Fitting a nanobody to a response regulator receiver domain

A glutamate on one helix of the target meets three side chains of the starting binder: a lysine, a tryptophan and a tyrosine. The target is a response regulator receiver domain-containing protein from Burkholderiaceae, and the binder is a 126-residue nanobody. All structures and outcomes described here are predicted by computation, and none has been measured.

Target sequence: MDPFAPAPKVTVWRMPRPASLQNHLLMIADDDQLACQSAAQVLRLAGFEVLTAYSGQEALRLARAAQPAVAILDLSMRIGNGWDTATTLRDEAQEMLLIAHTGFSTHSEWQRAESCGFDAYFVKPCDHDRLIGLIREFLGSCPRANSD

Starting nanobody: QVQLQESGGGLVAAGGSLRLSCAASGNSISDKTMGWYRQAPGKERELVASINSDGNTGYADSVKGRFTISRDNAKNTVYLAMASLKPEDTAVYYCAAGWNFDWYPLPGKPSAYQYWGQGTQVTVSS

Predicted starting complex, target first:
Amino acid sequence: MDPFAPAPKVTVWRMPRPASLQNHLLMIADDDQLACQSAAQVLRLAGFEVLTAYSGQEALRLARAAQPAVAILDLSMRIGNGWDTATTLRDEAQEMLLIAHTGFSTHSEWQRAESCGFDAYFVKPCDHDRLIGLIREFLGSCPRANSD
Amino acid sequence: QVQLQESGGGLVAAGGSLRLSCAASGNSISDKTMGWYRQAPGKERELVASINSDGNTGYADSVKGRFTISRDNAKNTVYLAMASLKPEDTAVYYCAAGWNFDWYPLPGKPSAYQYWGQGTQVTVSS
């Protein structure tokens, strides 16, 4: 496969199936603060509770503290740093839905994201309906750890 | 959220044709990627064909040119038209629905599909 061929607009490699979820909290990590806030607002209007992180370091701290059910990570956060953040997030949260939302649009970057443990990959500009639908599908398919 | 029911299986002579149907209920399939998988005795479940929400299709090499997947969103139904059937096509055929992902460059993995039917038996006699 040509490593410079375009990646698919939306990919799902797997849907995690945790035995239960502690919460339905989302986290968005993107060092473009305006883009991050705009994406978070779209998700909040769709009914989600969303945390924002503007660096890889902040994303890791929030993930450890809040244990979100879903993380959406921009891989272009500082060269090389977004990839390390993704690997660490996957290692520390095996059952989290980990979504890449990135301007990286080549097949080689797409393959690298699968190798880092991403469950899904969305090429910017975001198809918000499909992103919301994926998150709803995931959250609706997992039982909560505590009833009510 | 989506319940899938296959039909149209049966016994058919080699060289014959069958058309499988997968009726969905509980929710619309218009925003889903749909697939057909099959499992022969003693073998792992394998992809046969898939179709995404935009109508783009993918096929296993072993069925390419003989099988056609299609969808009718108005009837909430997916079809697998099978022609030039061979004894090697004998298997239980499963319909699967996954969240709306694009096909490229790899066929969807079973892990991408959340909903599965109970299967329909296809037997091709020599």
């Amino acid at each position: 496969m040509d490593p410079f061929a375009p990646a698919p607009k939306v990919t799902v490699w797997r849907m995690p199936r945790p035995a239960s979820l502690q919460n339905h909290l989302l986290m968005i990590a993107d060092d473009d603060q305006l883009a991050c806030q705009s994406a978070a607002q779209v998700l909040r209007l769709a009914g989600f509770e969303v945390l924002t992180a503007y660096s890889g370091q902040e994303a890791l701290r929030l993930a450890r503290a809040a244990q979100p059910a879903v993380a959406i990570l921009d891989l272009s956060m500082r060269i090389g740093n977004g990839w390390d953040t993704a690997t660490t997030l996957r290692d520390e949260a095996q059952e989290m839905l980990l979504i890449a939302h990135t301007g990286f649009s080549t097949h080689s970057e797409w393959q690298r994201a699968e190798s880092c443990g991403f469950d899904a990959y969305f090429v910017k500009p975001c198809d918000h309906d499909r992103l919301i639908g994926l998150i709803r599908e995931f959250l609706g398919s997992c039982p909560r750890a505590n009833s009510d | 959220q989506v319940q899938l029911q296959e039909s149209g299986g049966g016994l058919v002579a080699a060289g014959g044709s069958l058309r499988l149907s997968c009726a969905a209920s509980g929710n619309s399939i218009s925003d889903k990627t749909m697939g057909w998988y099959r499992q022969a005795p003693g073998k792992e479940r394998e992809l046969v064909a898939s179709i995404n929400s935009d109508g783009n299709t993918g096929y296993a090499d072993s069925v390419k040119g003989r099988f056609t997947i299609s969808r009718d969103n108005a009837k909430n139904t997916v079809y697998l038209a099978m022609a030039s059937l061979k004894p090697e096509d004998t298997a239980v055929y499963y319909c699967a629905a996954g969240w709306n992902f694009d096909w490229y460059p790899l066929p969807g993995k079973p892990s991408a599909y959340q909903y599965w039917g109970q299967g329909t038996q296809v037997t091709v006699s020599s």

Residues are numbered sequentially along each chain, without an antibody numbering scheme. The glutamate is target Glu137, and its partners are Lys32 in the binder's CDR1 loop and Trp99 and Tyr115 in CDR3. The long CDR3 also follows the target strand from Val10 to Val12 and the loop beyond it.

The first round makes the CDR1 swap p.Lys32His, and the predicted affinity improves. Lysine forms a salt bridge with target Glu137, whereas histidine only grazes it, so the contacts do not explain the gain. His32 is carried forward.

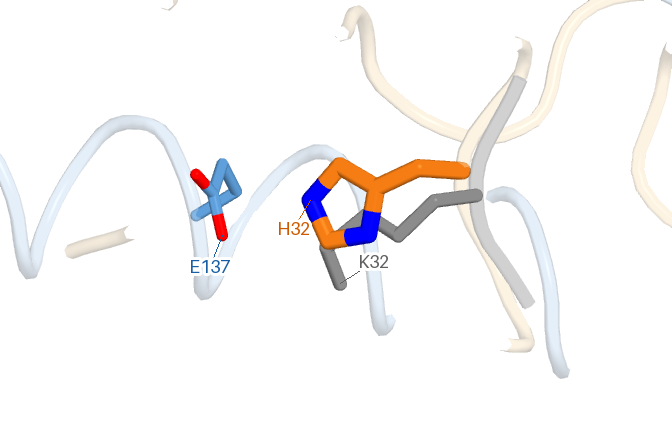
The p.Lys32His swap beside target Glu137, with the old side chain in gray, the new one in orange and the target residue in blue. The close-ups each come from a single predicted structure, whose polar contacts are dashed; the text follows the consensus of the predictions, so the two can differ.

Round two moves to CDR3 with p.Trp99Val, a mutant expected to bind far less avidly than the best design so far. Tryptophan covers Gly133, Leu134 and Glu137 on the target helix and hydrogen bonds to the backbone of Arg130. The valine variant has no reliable binding pose, perhaps because this version of the loop cannot compensate for the missing ring. Trp99 stays.

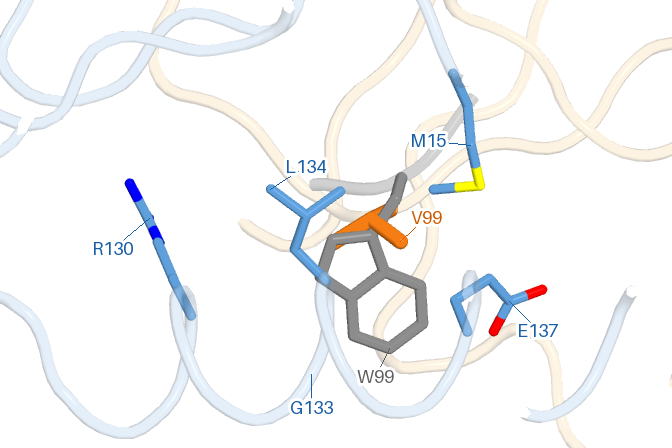
The p.Trp99Val swap with target Arg130, Gly133, Leu134 and Glu137.

In round three, p.Tyr115Arg brings a large predicted loss of affinity. This CDR3 tyrosine lies against target Glu137 and hydrogen bonds to it. Arginine could in principle pair with the carboxylate, but no convincing complex emerges, suggesting that positive charge cannot replace the ring and hydroxyl. The swap is dropped.

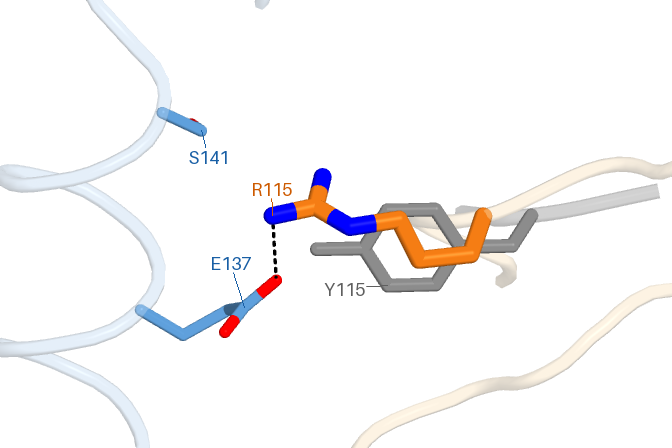
The p.Tyr115Arg swap with target Glu137 and Ser141.

With p.Leu106Pro in round four, modelled binding suffers badly. Leucine, midway along CDR3, rests against target Trp110, while the proline variant cannot be placed with confidence. Proline restricts the backbone and may force an unsuitable bend in the loop. Leu106 remains.

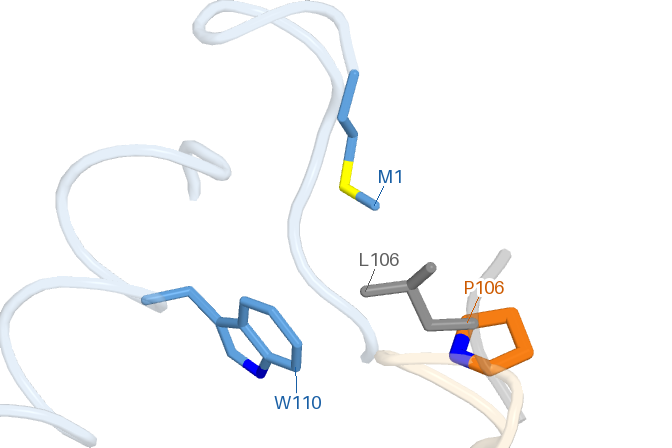
The p.Leu106Pro variant laid onto the earlier design's pose, with target Met1 and Trp110.

Round five combines p.Trp99Val and p.Leu106Gly. If both swaps were made, binding would be expected to improve greatly. Val99 keeps contact with target Leu134 and Glu137 but gives up Gly133, and Gly106 has no lasting contact to replace the one with target Trp110. Binder positions 99 and 100 both lose hydrogen bonds to target Arg130. In exchange, binder Phe101 reaches target Val10, and binder Tyr104 settles against target Thr11 and Trp13.

Since Val99 alone fares poorly, Gly106 makes the difference in that background, possibly by letting the loop flex toward the strand. Glycine is not tested alone, so its independent effect is unknown. Both swaps are carried forward.

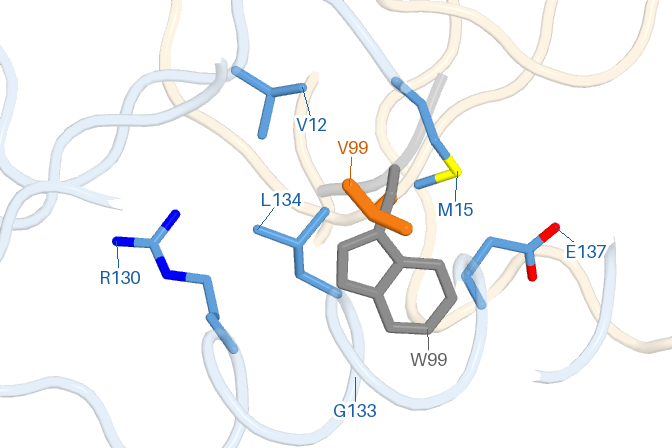
The p.Trp99Val swap with target Val12, Met15, Arg130, Gly133, Leu134 and Glu137.

Round six pairs p.Asp102Val with p.Ala112Pro in CDR3, and the computed outcome is a large loss of binding. Asp102 hydrogen bonds to the backbone of target Lys9 and Val10 and forms a salt bridge with Arg130, while Ala112 touches target Val12 and Trp13. The variant finds no dependable pose. Valine removes a carboxylate and proline a backbone hydrogen bond donor, so either could be responsible. Neither is kept.

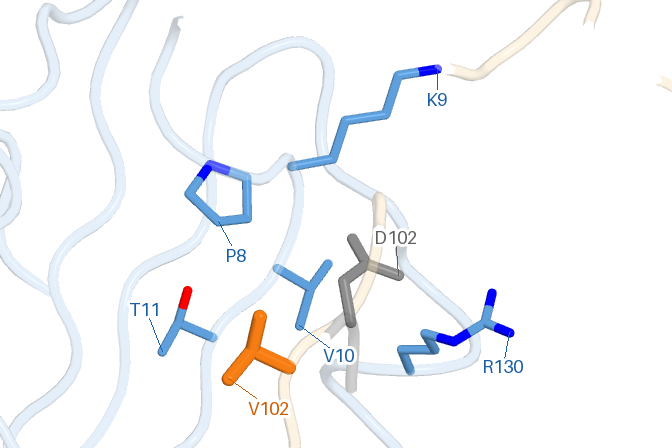
The p.Asp102Val swap with target Lys9, Val10 and Arg130.

For p.Pro105Gln in round seven, predicted affinity declines sharply. The CDR3 proline sits against target Met1, which glutamine hardly reaches. Binder Tyr104 also loses target Trp13, and binder Gln114 loses target Glu137. These wider changes suggest that proline helps shape the loop, and it is retained.

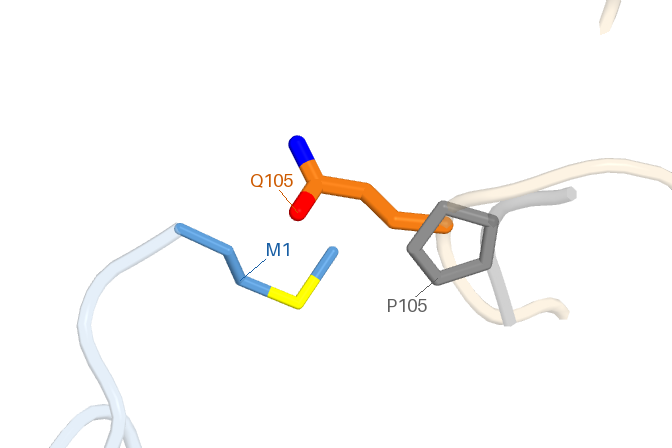
The p.Pro105Gln swap with target Met1.

The p.Phe101Met mutant of round eight is predicted to bind much more weakly than the best design so far. Phenylalanine spans target Val10, Thr11 and Val12, but methionine touches only the valines. Binder Asp102 loses its bond to target Lys9, and binder Tyr104 trades target Thr11 and Trp13 for Pro8. A new salt bridge from binder Asp54 to target Arg130 evidently does not compensate. The flat ring seems to seat CDR3 on the strand better than a flexible chain, and Phe101 stays.

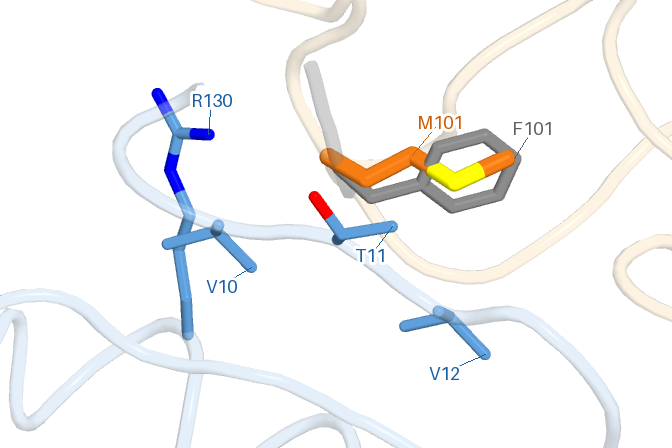
The p.Phe101Met swap with target Val10, Thr11, Val12 and Arg130.

In round nine, p.Tyr104Phe gives a steep fall in predicted affinity. Tyrosine contacts target Thr11, Trp13 and Trp110 and hydrogen bonds to the backbone of Val12, whereas phenylalanine keeps only Thr11 and Trp110. Binder Ala112 gains a backbone bond with target Trp13, but binder Gln114 leaves target Glu137. The hydroxyl probably helps position the ring, and tyrosine is kept.

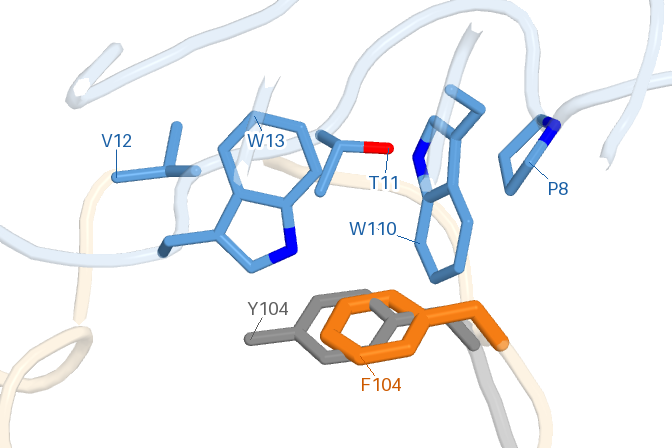
The p.Tyr104Phe swap with target Thr11, Val12, Trp13 and Trp110.

With p.Phe101Leu in round ten, computed binding suffers heavily. The ring's contacts along the target strand give way to an uncertain pose. Leucine and methionine are both hydrophobic, so their shared result suggests that aromatic shape matters here. Phe101 again remains.

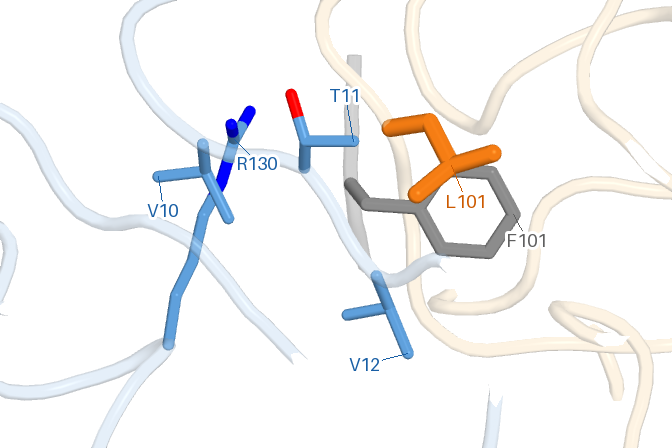
The p.Phe101Leu swap with target Val10, Thr11, Val12 and Arg130.

Round eleven tries p.Ser111Gly in CDR3, which, if made, would be expected to improve binding. Serine hydrogen bonds to the backbone of target Trp13, touches Arg14 and shares a main-chain hydrogen bond with Met15. Glycine keeps only the last. The contacts alone do not explain the gain, although glycine may adopt the local backbone shape more easily. Gly111 is carried forward.

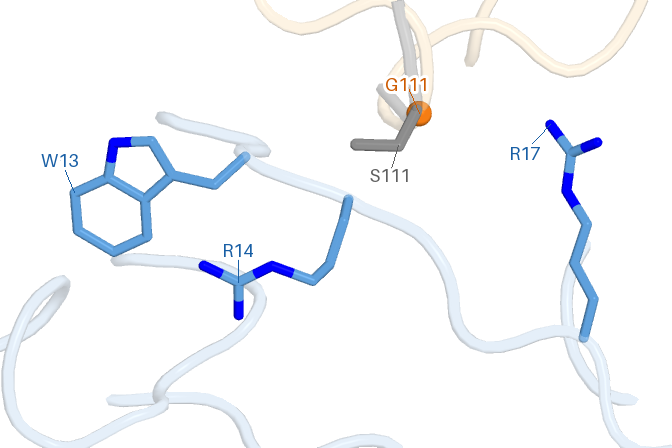
The p.Ser111Gly swap with target Trp13, Arg14 and Arg17.

The predicted outcome of p.His32Arg in round twelve is a gain in binding. Histidine by now has no persistent target contact, whereas arginine forms a salt bridge with target Glu137. Binder Tyr115 stops leaning on that glutamate but keeps its hydrogen bond. Arginine's reach and broad charged group plausibly suit the carboxylate, and Arg32 joins the design.

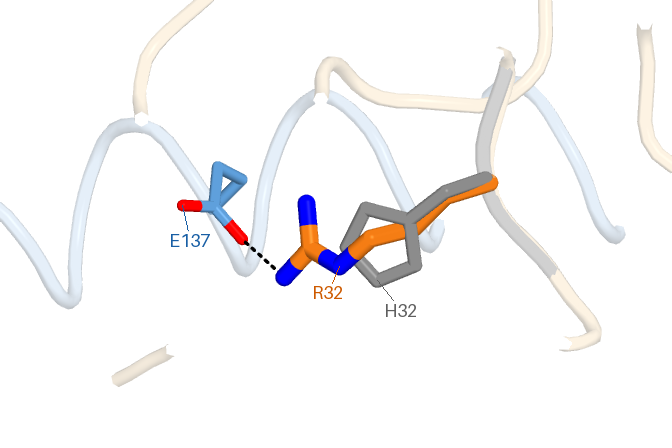
The p.His32Arg swap with target Glu137.

For p.Val99Phe in round thirteen, modelled affinity declines greatly. Valine touches target Leu134 and Glu137, while phenylalanine lies over Arg130, Gly133 and Leu134. Binder Asn100 regains its backbone bond to target Arg130, but binder Tyr115 loses its bond to target Glu137. In this loop, the larger ring appears to upset the arrangement around the glutamate. Val99 stays.

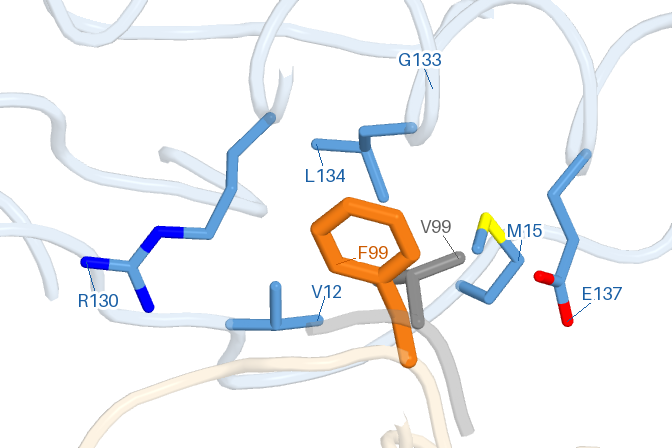
The p.Val99Phe swap with target Arg130, Gly133, Leu134 and Glu137.

Round fourteen's p.Asn100Ala mutant is expected to bind far less tightly than the best design so far. The CDR3 asparagine rests against target Arg130, and with alanine no trustworthy pose is found. The amide may support both this contact and the loop's shape. The swap is set aside.

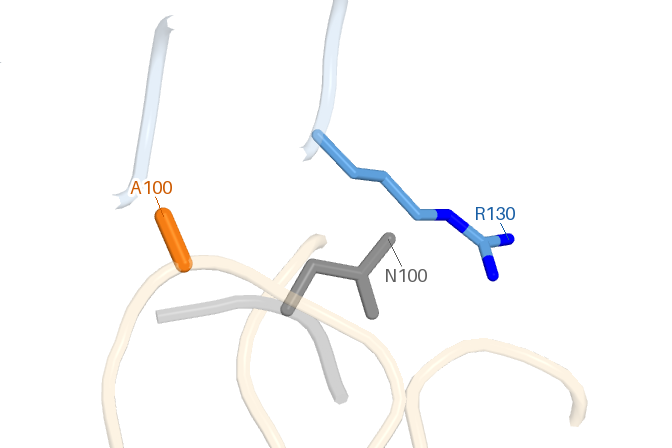
The p.Asn100Ala swap with target Arg130.

In round fifteen, p.Arg32Ser leads to a large predicted affinity loss. Short, neutral serine cannot reproduce the salt bridge to target Glu137, and the binder's placement becomes uncertain. Histidine is tolerated without that bridge, so size or shape may matter as well as charge. Arg32 is retained.

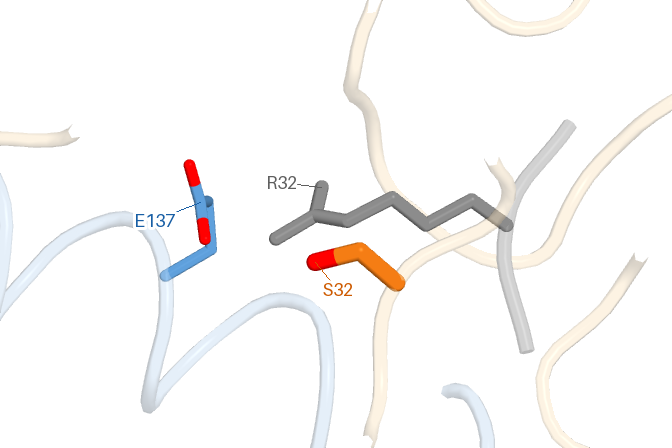
The p.Arg32Ser swap with target Glu137.

With p.Gln114Asn and p.Tyr115Lys together in round sixteen, predicted binding suffers severely. At the end of CDR3, Gln114 touches target Met15 and Glu137, and Tyr115 hydrogen bonds to the same glutamate. The variant has no well-defined pose. This echoes the result with arginine at position 115, but the shorter asparagine could also contribute. Neither swap is kept.

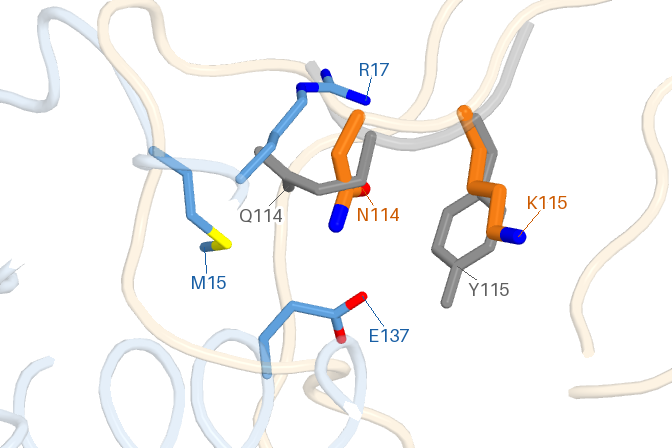
The p.Gln114Asn and p.Tyr115Lys variant laid onto the earlier design's pose, with target Met15, Arg17 and Glu137.

The best design overall comes from round twelve and differs from the start by p.Lys32Arg, p.Trp99Val, p.Leu106Gly and p.Ser111Gly. It is predicted to bind far better than the starting nanobody, and its interface is modelled with confidence.

Final nanobody: QVQLQESGGGLVAAGGSLRLSCAASGNSISDRTMGWYRQAPGKERELVASINSDGNTGYADSVKGRFTISRDNAKNTVYLAMASLKPEDTAVYYCAAGVNFDWYPGPGKPGAYQYWGQGTQVTVSS

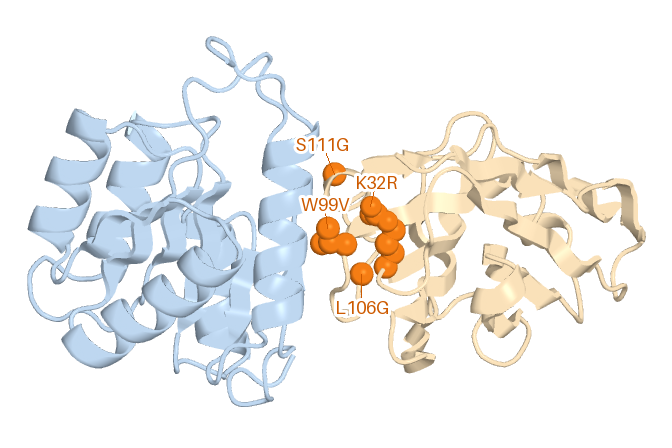
The whole final complex, with the target in pale blue, the binder in pale orange and the side chains that differ from the start as orange spheres.

The predictions favor a binder that holds the target's strand and helix together. Along the strand, they favor an aromatic Phe101 across target Val10 to Val12, and Tyr104, hydroxyl included, against target Thr11, Trp13 and Trp110. The acidic binder Asp102 links the strand's backbone to target Arg130, though it is tested only in a pair. Around target Glu137, the preferred binder residues are a long, positive Arg32, a hydrogen-bonding Tyr115 and a compact Val99, provided Gly106 accompanies it.

Elsewhere in CDR3, the predictions favor the amide of Asn100, rigidity at Pro105 and glycine at 111. They weigh against methionine or leucine at binder position 101, phenylalanine at 99 or 104, serine at 32, proline at 106 and a positive charge in place of Tyr115.